The target is an SGNH/GDSL hydrolase family protein from Enterobacterales.

Target sequence: MIISLGTNDFVQYGSDEWLKYYSLVFQFIAEIQSENPLATIVWISPPHLKNPEHERYLIHTRHIIKHSAMLLNIHYLDINQPHILGTQWQSVIHNETVRTDDGIHITRKGGVRVIREVVKILNGQD

Starting nanobody sequence: EVQLVESGGGLVQAGGSLRLSCVASGIILRTNAIAWYRQPPGNERDWVATIYQGRKLYADSVKGRFTVSRDNAKNTLYLQMNSLEPEDTATYYCWDIQNNIWGQGTLVTVSS

Backbone model:
Amino acid sequence: MIISLGTNDFVQYGSDEWLKYYSLVFQFIAEIQSENPLATIVWISPPHLKNPEHERYLIHTRHIIKHSAMLLNIHYLDINQPHILGTQWQSVIHNETVRTDDGIHITRKGGVRVIREVVKILNGQD
Amino acid sequence: EVQLVESGGGLVQAGGSLRLSCVASGIILRTNAIAWYRQPPGNERDWVATIYQGRKLYADSVKGRFTVSRDNAKNTLYLQMNSLEPEDTATYYCWDIQNNIWGQGTLVTVSS
């Protein structure tokens, strides 16, 4: 099972909404595992966004998702690595357009880079 | 009624140690994800450590100095704080992530 949620979840750190979000992410993973105890689950990290204000919120969103994934022993795939989508927002990597002009979405070619990493996890390859 | 109660805070000199306790009633800590957070004076709450079943996670700022543990018979979570520094001064809270329940906090003051 592949999860790619959280990119639009802009909750202020330390707010009541932030605390509720943390609880919901944790419960969501736990419910999936309860219903699918043999499934391999991969949560794909929110990509870097072009808007630095949104990016500042997403640091905390990624923290919640990563830590919930680690606690519940599912895979967290950080797609913001140099060989995938890069450590910062950029539209072109190695002559491929991986992000769209809206500064939010990834292209089909960006998606292929992400799916190759997911397939490695699903096949037991790191 | 569900409650989390922190205790064990106090004044300690830099380099010293404290052990904080979080006693739960109305819930069973063994089955829940429980975190320690701290709020330095005038600042937001910062994550410190989380325990779930046998898994423990720590913030980089406390790794190697703080240890979280649980006593299931006492329904109590502990935070052992060693090599305390003035920047560890904060009110420490335990938080039940799954039920979204906070304790009232216990103040730790580390003097230089």
């Amino acid at each position: 099972m592949i999860i790619s949620l959280g990119t639009n979840d802009f909750v202020q750190y330390g707010s009541d909404e932030w605390l509720k979000y943390y609880s919901l992410v944790f419960q969501f993973i736990a419910e999936i595992q309860s219903e699918n105890p043999l499934a391999t689950i991969v949560w794909i990290s929110p990509p870097h966004l072009k808007n630095p204000e949104h990016e500042r919120y997403l640091i905390h969103t990624r923290h919640i998702i990563k830590h919930s994934a680690m606690l519940l022993n599912i895979h967290y795939l950080d797609i913001n690595q140099p060989h995938i989508l890069g450590t910062q927002w950029q539209s072109v990597i190695h002559n491929e357009t991986v992000r769209t002009d809206d500064g939010i979405h990834i292209t089909r070619k960006g998606g292929v880079r992400v799916i190759r990493e997911v397939v490695k996890i699903l096949n037991g390859q790191d | 009624e569900v409650q989390l109660v922190e205790s064990g805070g106090g004044l300690v000199q830099a380099g010293g140690s404290l052990r904080l306790s979080c006693v739960a009633s109305g819930i069973i800590l063994r089955t829940n994800a429980i975190a320690w957070y701290r709020q330095p004076p005038g600042n937001e709450r910062d994550w410190v450590a989380t325990i779930y079943q046998g898994r423990k996670l720590y913030a980089d700022s406390v790794k190697g100095r703080f240890t979280v543990s649980r006593d299931n018979a006492k329904n109590t979570l502990y935070l052992q704080m060693n090599s305390l520094e003035p920047e560890d001064t904060a009110t420490y809270y335990c938080w039940d992530i799954q039920n979204n329940i906070w304790g009232q906090g216990t103040l730790v003051t580390v003097s230089s």

All structures and outcomes here were predicted rather than measured, and real binding may differ.

## Round 1

The first edits to the binder, numbered sequentially along its chain, were Tyr52 to Ser in CDR2 and Trp95 to Phe in CDR3, and the pair was computed to be unfavorable. Both made an aromatic side chain smaller, but neither this variant nor the starting design could be placed reliably on the target, so no contacts explained the result. The starting design remained the parent sequence.

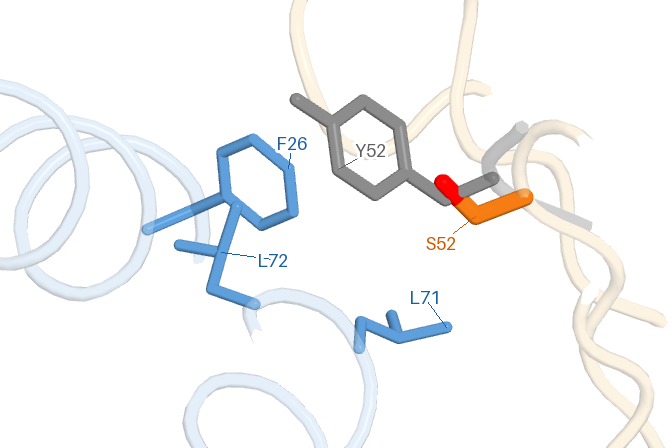
Binder Tyr52 to Ser is shown with target Phe26, Leu71 and Leu72, with the old side chain gray, the new one orange and the target residues blue. Here and below, any dashes link polar atoms that lie close in one sampled model; the text follows the consensus of the predictions, so the two can differ.

## Round 2

Tyr52 to Val and Arg55 to Trp, both in CDR2, gave a predicted loss. A small branched side chain replaced one ring, while a bulky indole replaced a positive charge. The binding mode was still uncertain, leaving no structural basis for blaming either edit, and both were dropped.

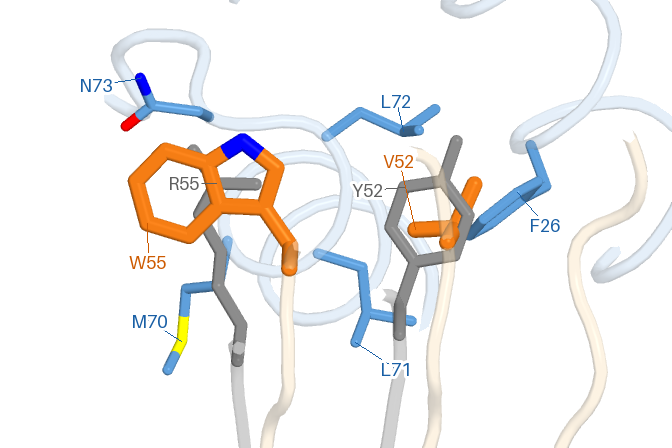
Binder Tyr52 to Val and Arg55 to Trp are shown with target Phe26, Met70, Leu71, Leu72 and Asn73.

## Round 3

With Thr50 to Ser and Arg55 to Asn, again in CDR2, predicted affinity increased. For the first time the nanobody took up a credible position on the target, against a largely helical surface. Binder Ser50 lay against target Leu71, and binder Asn55 hydrogen-bonded to that leucine's backbone. A short, neutral amide is well suited to meeting an exposed main chain, although this round alone could not separate the two edits. The variant became the parent sequence.

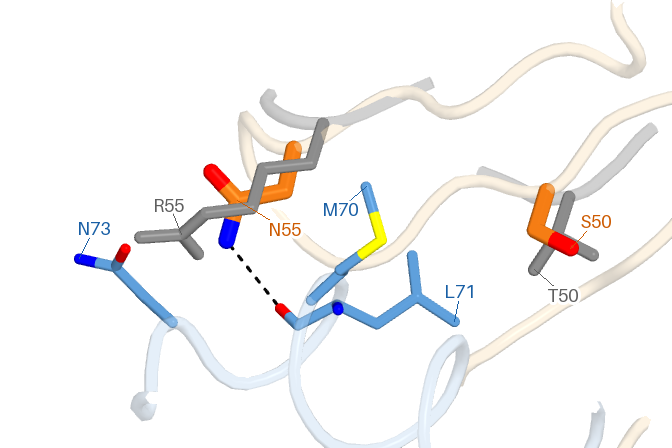
Binder Arg55 to Asn and Thr50 to Ser appear beside target Met70, Leu71 and Asn73.

## Round 4

Lys56 to Ile in CDR2 and Ile97 to Leu in CDR3 produced a predicted gain, and both were carried forward. Binder Ile97 had rested against target Tyr22 and Phe26, with a hydrogen bond from its backbone to target Ser23. Leucine kept all of this and added packing against Ser23, perhaps because branching farther from the backbone fitted the helix better. Binder position 56 made no consistent contact as either residue, but an indirect contribution could not be excluded.

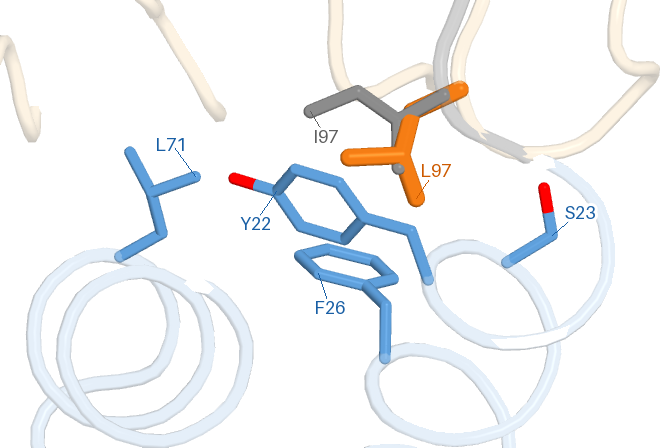
Binder Ile97 to Leu is drawn with target Tyr22, Ser23, Phe26 and Leu71.

## Round 5

A variant carrying Tyr52 to Phe and Asn55 to Arg was predicted to bind more weakly and was set aside. Phenylalanine covered the same hydrophobic patch as tyrosine, formed by target Phe26, Leu71 and Leu72. Arginine, however, gave up the packing and backbone hydrogen bond at target Leu71, and instead leaned on and hydrogen-bonded to target Asn73 in a loop. That may have been a poor trade, though the missing tyrosine hydroxyl could also have mattered.

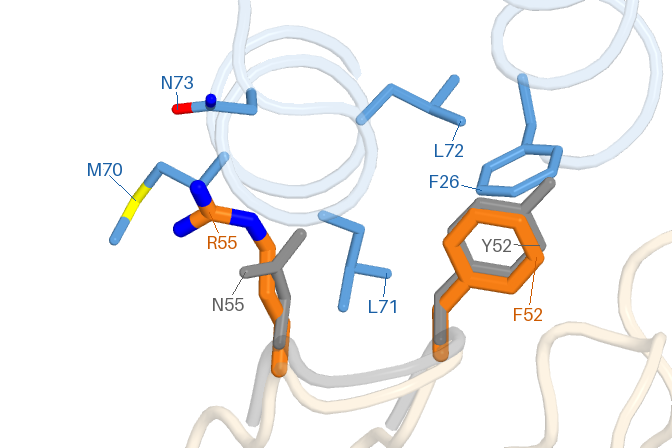
Binder Tyr52 to Phe and Asn55 to Arg are shown with target Phe26, Met70, Leu71, Leu72 and Asn73.

## Round 6

Predicted affinity decreased sharply with the CDR2 edits Tyr52 to Asp and Leu57 to Ile. In the parent sequence, Tyr52 covered the hydrophobic patch and Leu57 lay against target His67, Met70 and Leu71, whereas the variant had no dependable placement at all. Putting a carboxylate against nonpolar side chains was a plausible cause, possibly compounded by the altered branching at position 57. Neither edit was kept.

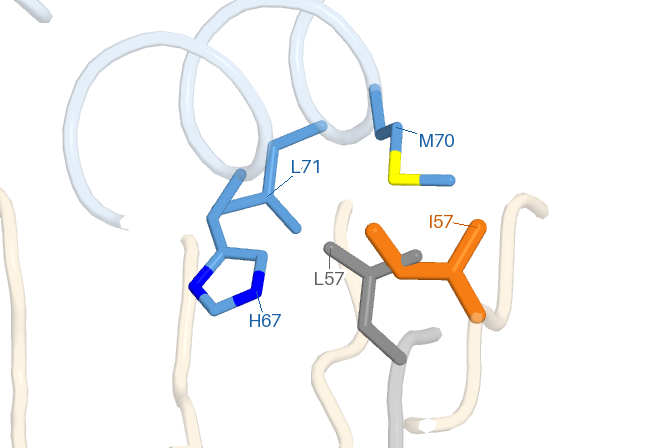
Binder Leu57 to Ile appears with target His67, Met70 and Leu71.

## Round 7

Thr31 to Leu in CDR1, paired with Asn55 to Arg, was computed to be unfavorable, so the parent sequence stood. Neither residue at binder position 31 engaged the target consistently. Arg55 touched target Leu71 and Asn73 but lacked asparagine's hydrogen bond to the Leu71 backbone, and binder Leu57 lost its contact with target His67. The same bond had disappeared in round 5, which suggested that it was useful, although arginine came with another edit both times.

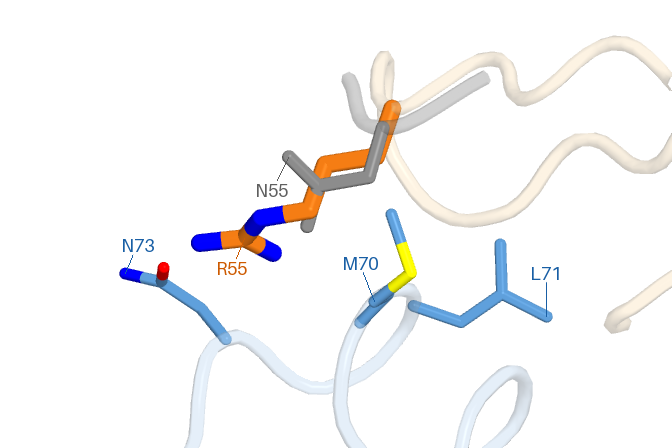
Binder Asn55 to Arg is drawn with target Met70, Leu71 and Asn73.

## Round 8

Combining Tyr52 to Phe with Asn55 to Pro led to a predicted loss. The phenylalanine ring again preserved the contacts with target Phe26, Leu71 and Leu72. Proline, which cannot donate a hydrogen bond, only grazed target Met70, Leu71 and Asn73. New hydrogen bonds formed between the backbones of binder Gly54 and target Leu71, and from the backbone of binder Gln98 to target Gln27. These apparently did not make up for what was removed, and the variant was discarded.

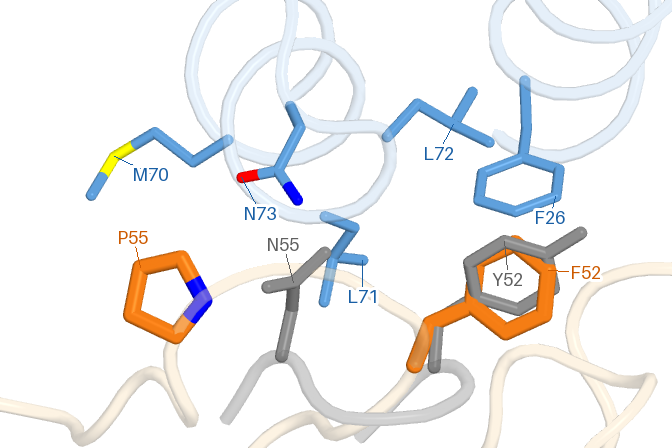
Binder Tyr52 to Phe and Asn55 to Pro appear with target Phe26, Met70, Leu71, Leu72 and Asn73.

## Round 9

The neighboring CDR2 edits Ile51 to Arg and Tyr52 to Ser were computed to be strongly unfavorable. Binder Ile51 had only brushed target Leu71, while Tyr52 had sat on the hydrophobic patch, and after the edits the complex could no longer be modelled with confidence. Serine probably left the patch uncovered, and arginine may have disturbed a position that usually faces into the nanobody fold. The parent sequence was retained.

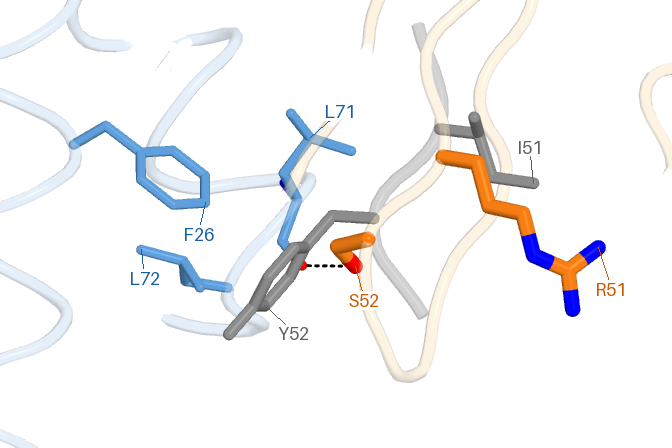
Binder Tyr52 to Ser and Ile51 to Arg are shown with target Phe26, Leu71 and Leu72.

## Round 10

After Thr31 to Asn in CDR1 and Asn100 to Gln in CDR3, the nanobody was predicted to bind more tightly. Binder Asn100 had scarcely reached target Leu19. Glutamine, longer by a methylene, settled against that leucine and hydrogen-bonded to its backbone, though binder Gln98 lost its packing against target Phe26. The extra reach offered a plausible explanation, since position 31 still had no lasting contact, but the edits were not tested apart. Both entered the parent sequence.

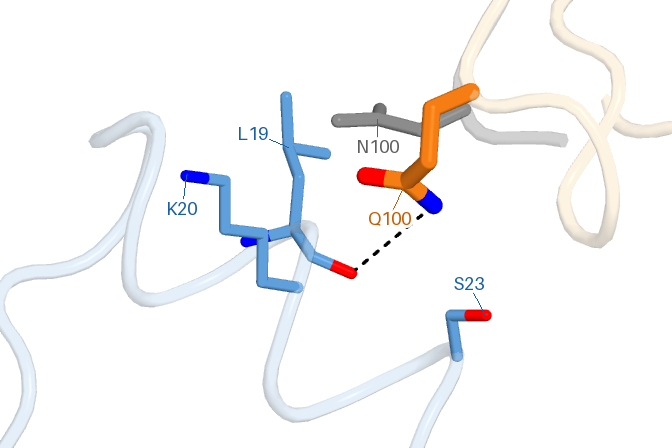
Binder Asn100 to Gln is drawn with target Leu19, Lys20 and Ser23.

## Round 11

A large predicted loss followed Asn55 to Arg and Gln100 to Asp. The two binder amides had each packed against a target leucine and bonded to its backbone, Asn55 at Leu71 and Gln100 at Leu19. With both replaced by charged groups, the nanobody had no well-defined position. Losing polar anchors in CDR2 and CDR3 at once may have been too much for this interface, and the edits were dropped.

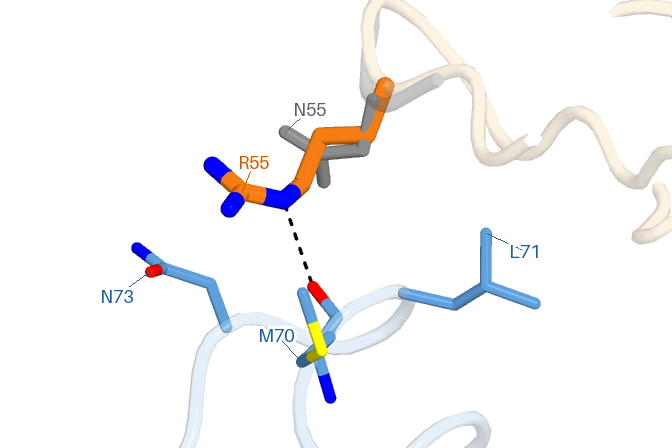
Binder Asn55 to Arg appears beside target Met70, Leu71 and Asn73.

## Round 12

The single edit Ser50 to Thr, which restored the starting residue in CDR2, was computed to be favorable and was kept. Both side chains contacted target Leu71, and threonine's extra methyl group probably suited that nonpolar neighbor better. Binder Gln98 also gained packing against target Gln27. In hindsight, this pointed to Asn55 as the useful edit of round 3, although the surrounding sequence had changed since then.

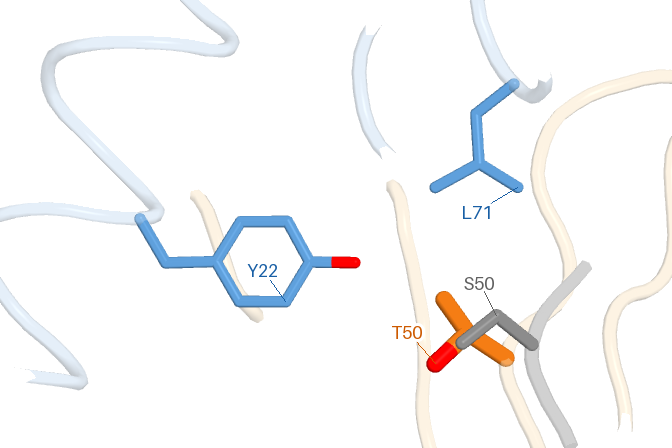
Binder Ser50 to Thr is shown with target Tyr22 and Leu71.

## Round 13

Gln100 to Ile left predicted affinity essentially unchanged. In the current parent sequence, Gln100 bonded to the backbone of target Leu19 and lay against target Lys20. Isoleucine lost the bond but touched both Lys20 and Ser23. Meanwhile, binder Trp95 gained contact with target Tyr22, and the backbone of binder Gln98 hydrogen-bonded to target Ser23. The new interactions seemed to balance the lost one, and glutamine stayed.

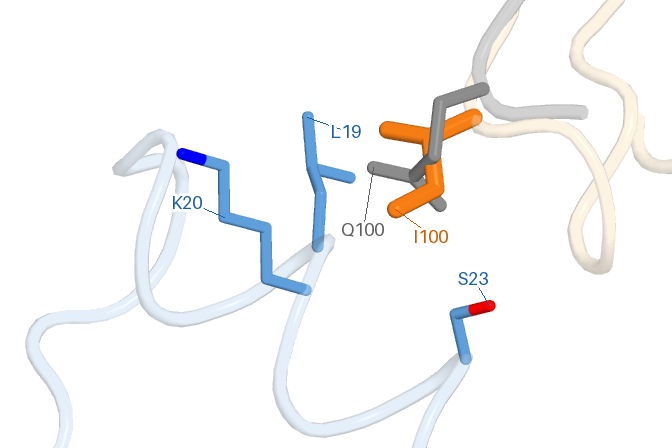
Binder Gln100 to Ile is drawn with target Leu19, Lys20 and Ser23.

## Round 14

With Tyr52 to Trp and Leu97 to Gln, the design was predicted to bind far more weakly, and it was not kept. The contacts did little to explain this. Binder Trp52 still met target Phe26, Leu71 and Leu72, and binder Gln97 kept leucine's partners and backbone hydrogen bond. Only the packing of binder Gln98 against target Gln27 disappeared. A polar amide may have been costly to bury beside target Tyr22 and Phe26, or the larger indole may have fitted poorly.

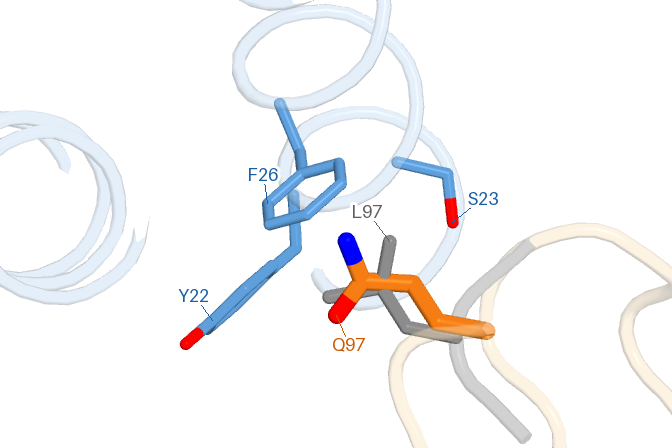
Binder Leu97 to Gln appears with target Tyr22, Ser23 and Phe26.

## Round 15

Leu57 to Ile together with Leu97 to Ala caused a steep decrease in predicted affinity. Binder Leu57 had contacted target His67, Met70 and Leu71, and binder Leu97 had contacted target Tyr22, Ser23 and Phe26, but no reliable arrangement survived the edits. Alanine was probably too short to cover the aromatic rings. Isoleucine at 57 had also featured in the large predicted loss of round 6, though it was never tried alone. Both leucines were retained.

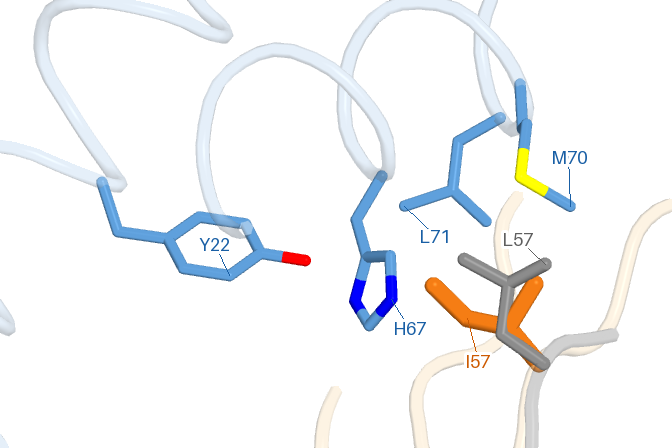
Binder Leu57 to Ile is shown with target Tyr22, His67, Met70 and Leu71.

## Round 16

Asn55 to Asp and Leu97 to Ile were computed to be highly unfavorable and were not adopted. By now, binder Asn55 hydrogen-bonded to target Asn73 and to the backbones of target Met70 and Leu71. Aspartate kept only a glancing contact with Leu71, probably because it has asparagine's shape but carries a charge and lacks the side-chain donor.

Binder Ile97 preserved leucine's contacts, though its shape may have shifted CDR3. Binder Gln98 left target Gln27, binder Gln100 exchanged its bond to target Leu19 for packing against target Ser23, and binder Trp95 gained contact with target Tyr22. Either edit could therefore have contributed.

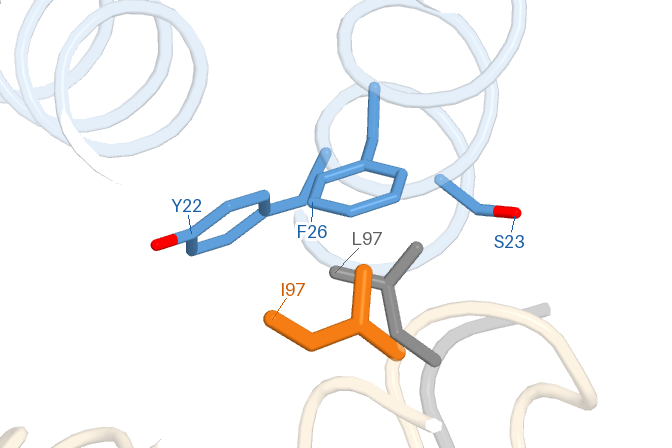
Binder Leu97 to Ile is drawn with target Tyr22, Ser23 and Phe26.

## The final design

The best design came from round 12 and differed from the start by Thr31 to Asn, Arg55 to Asn, Lys56 to Ile, Ile97 to Leu and Asn100 to Gln. It was predicted to bind far more tightly than the starting nanobody, with moderate confidence in the modelled interface.

Final sequence: EVQLVESGGGLVQAGGSLRLSCVASGIILRNNAIAWYRQPPGNERDWVATIYQGNILYADSVKGRFTVSRDNAKNTLYLQMNSLEPEDTATYYCWDLQNQIWGQGTLVTVSS

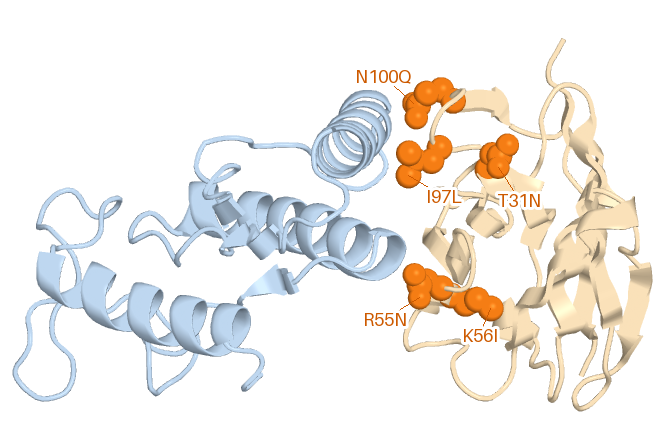
The whole final complex is shown with the target pale blue, the binder pale orange and the side chains that differ from the start as orange spheres.

## What this target wants from a binder

The predictions favored nonpolar cover for the helical surface around target Tyr22, Phe26, Leu71 and Leu72. On the binder, that meant tyrosine at 52, leucines at 57 and 97, and threonine over serine at 50. Around this core they favored neutral amides able to reach the target backbone, with binder Asn55 at target Met70 and Leu71, and binder Gln100 at target Leu19, although isoleucine served about as well at 100.

Unchanged binder residues completed the interface. Ala33 met target Phe26, Gln98 met target Gln27, and Trp95 and Trp102 met target Leu19. From the binder framework, Tyr37 lay against target Trp18 and Trp47 against target His63 and His67, while Asp46 and the Trp47 backbone hydrogen-bonded to target Tyr13.

The predictions disfavored every variant that replaced binder Tyr52, exchanged Asn55 for a charged residue or proline, or made either interface leucine smaller, polar or branched nearer the backbone. The same held for variants with arginine at 51 or aspartate at 100. All of these warnings came from paired edits, so they apply more firmly to the combinations than to any one residue.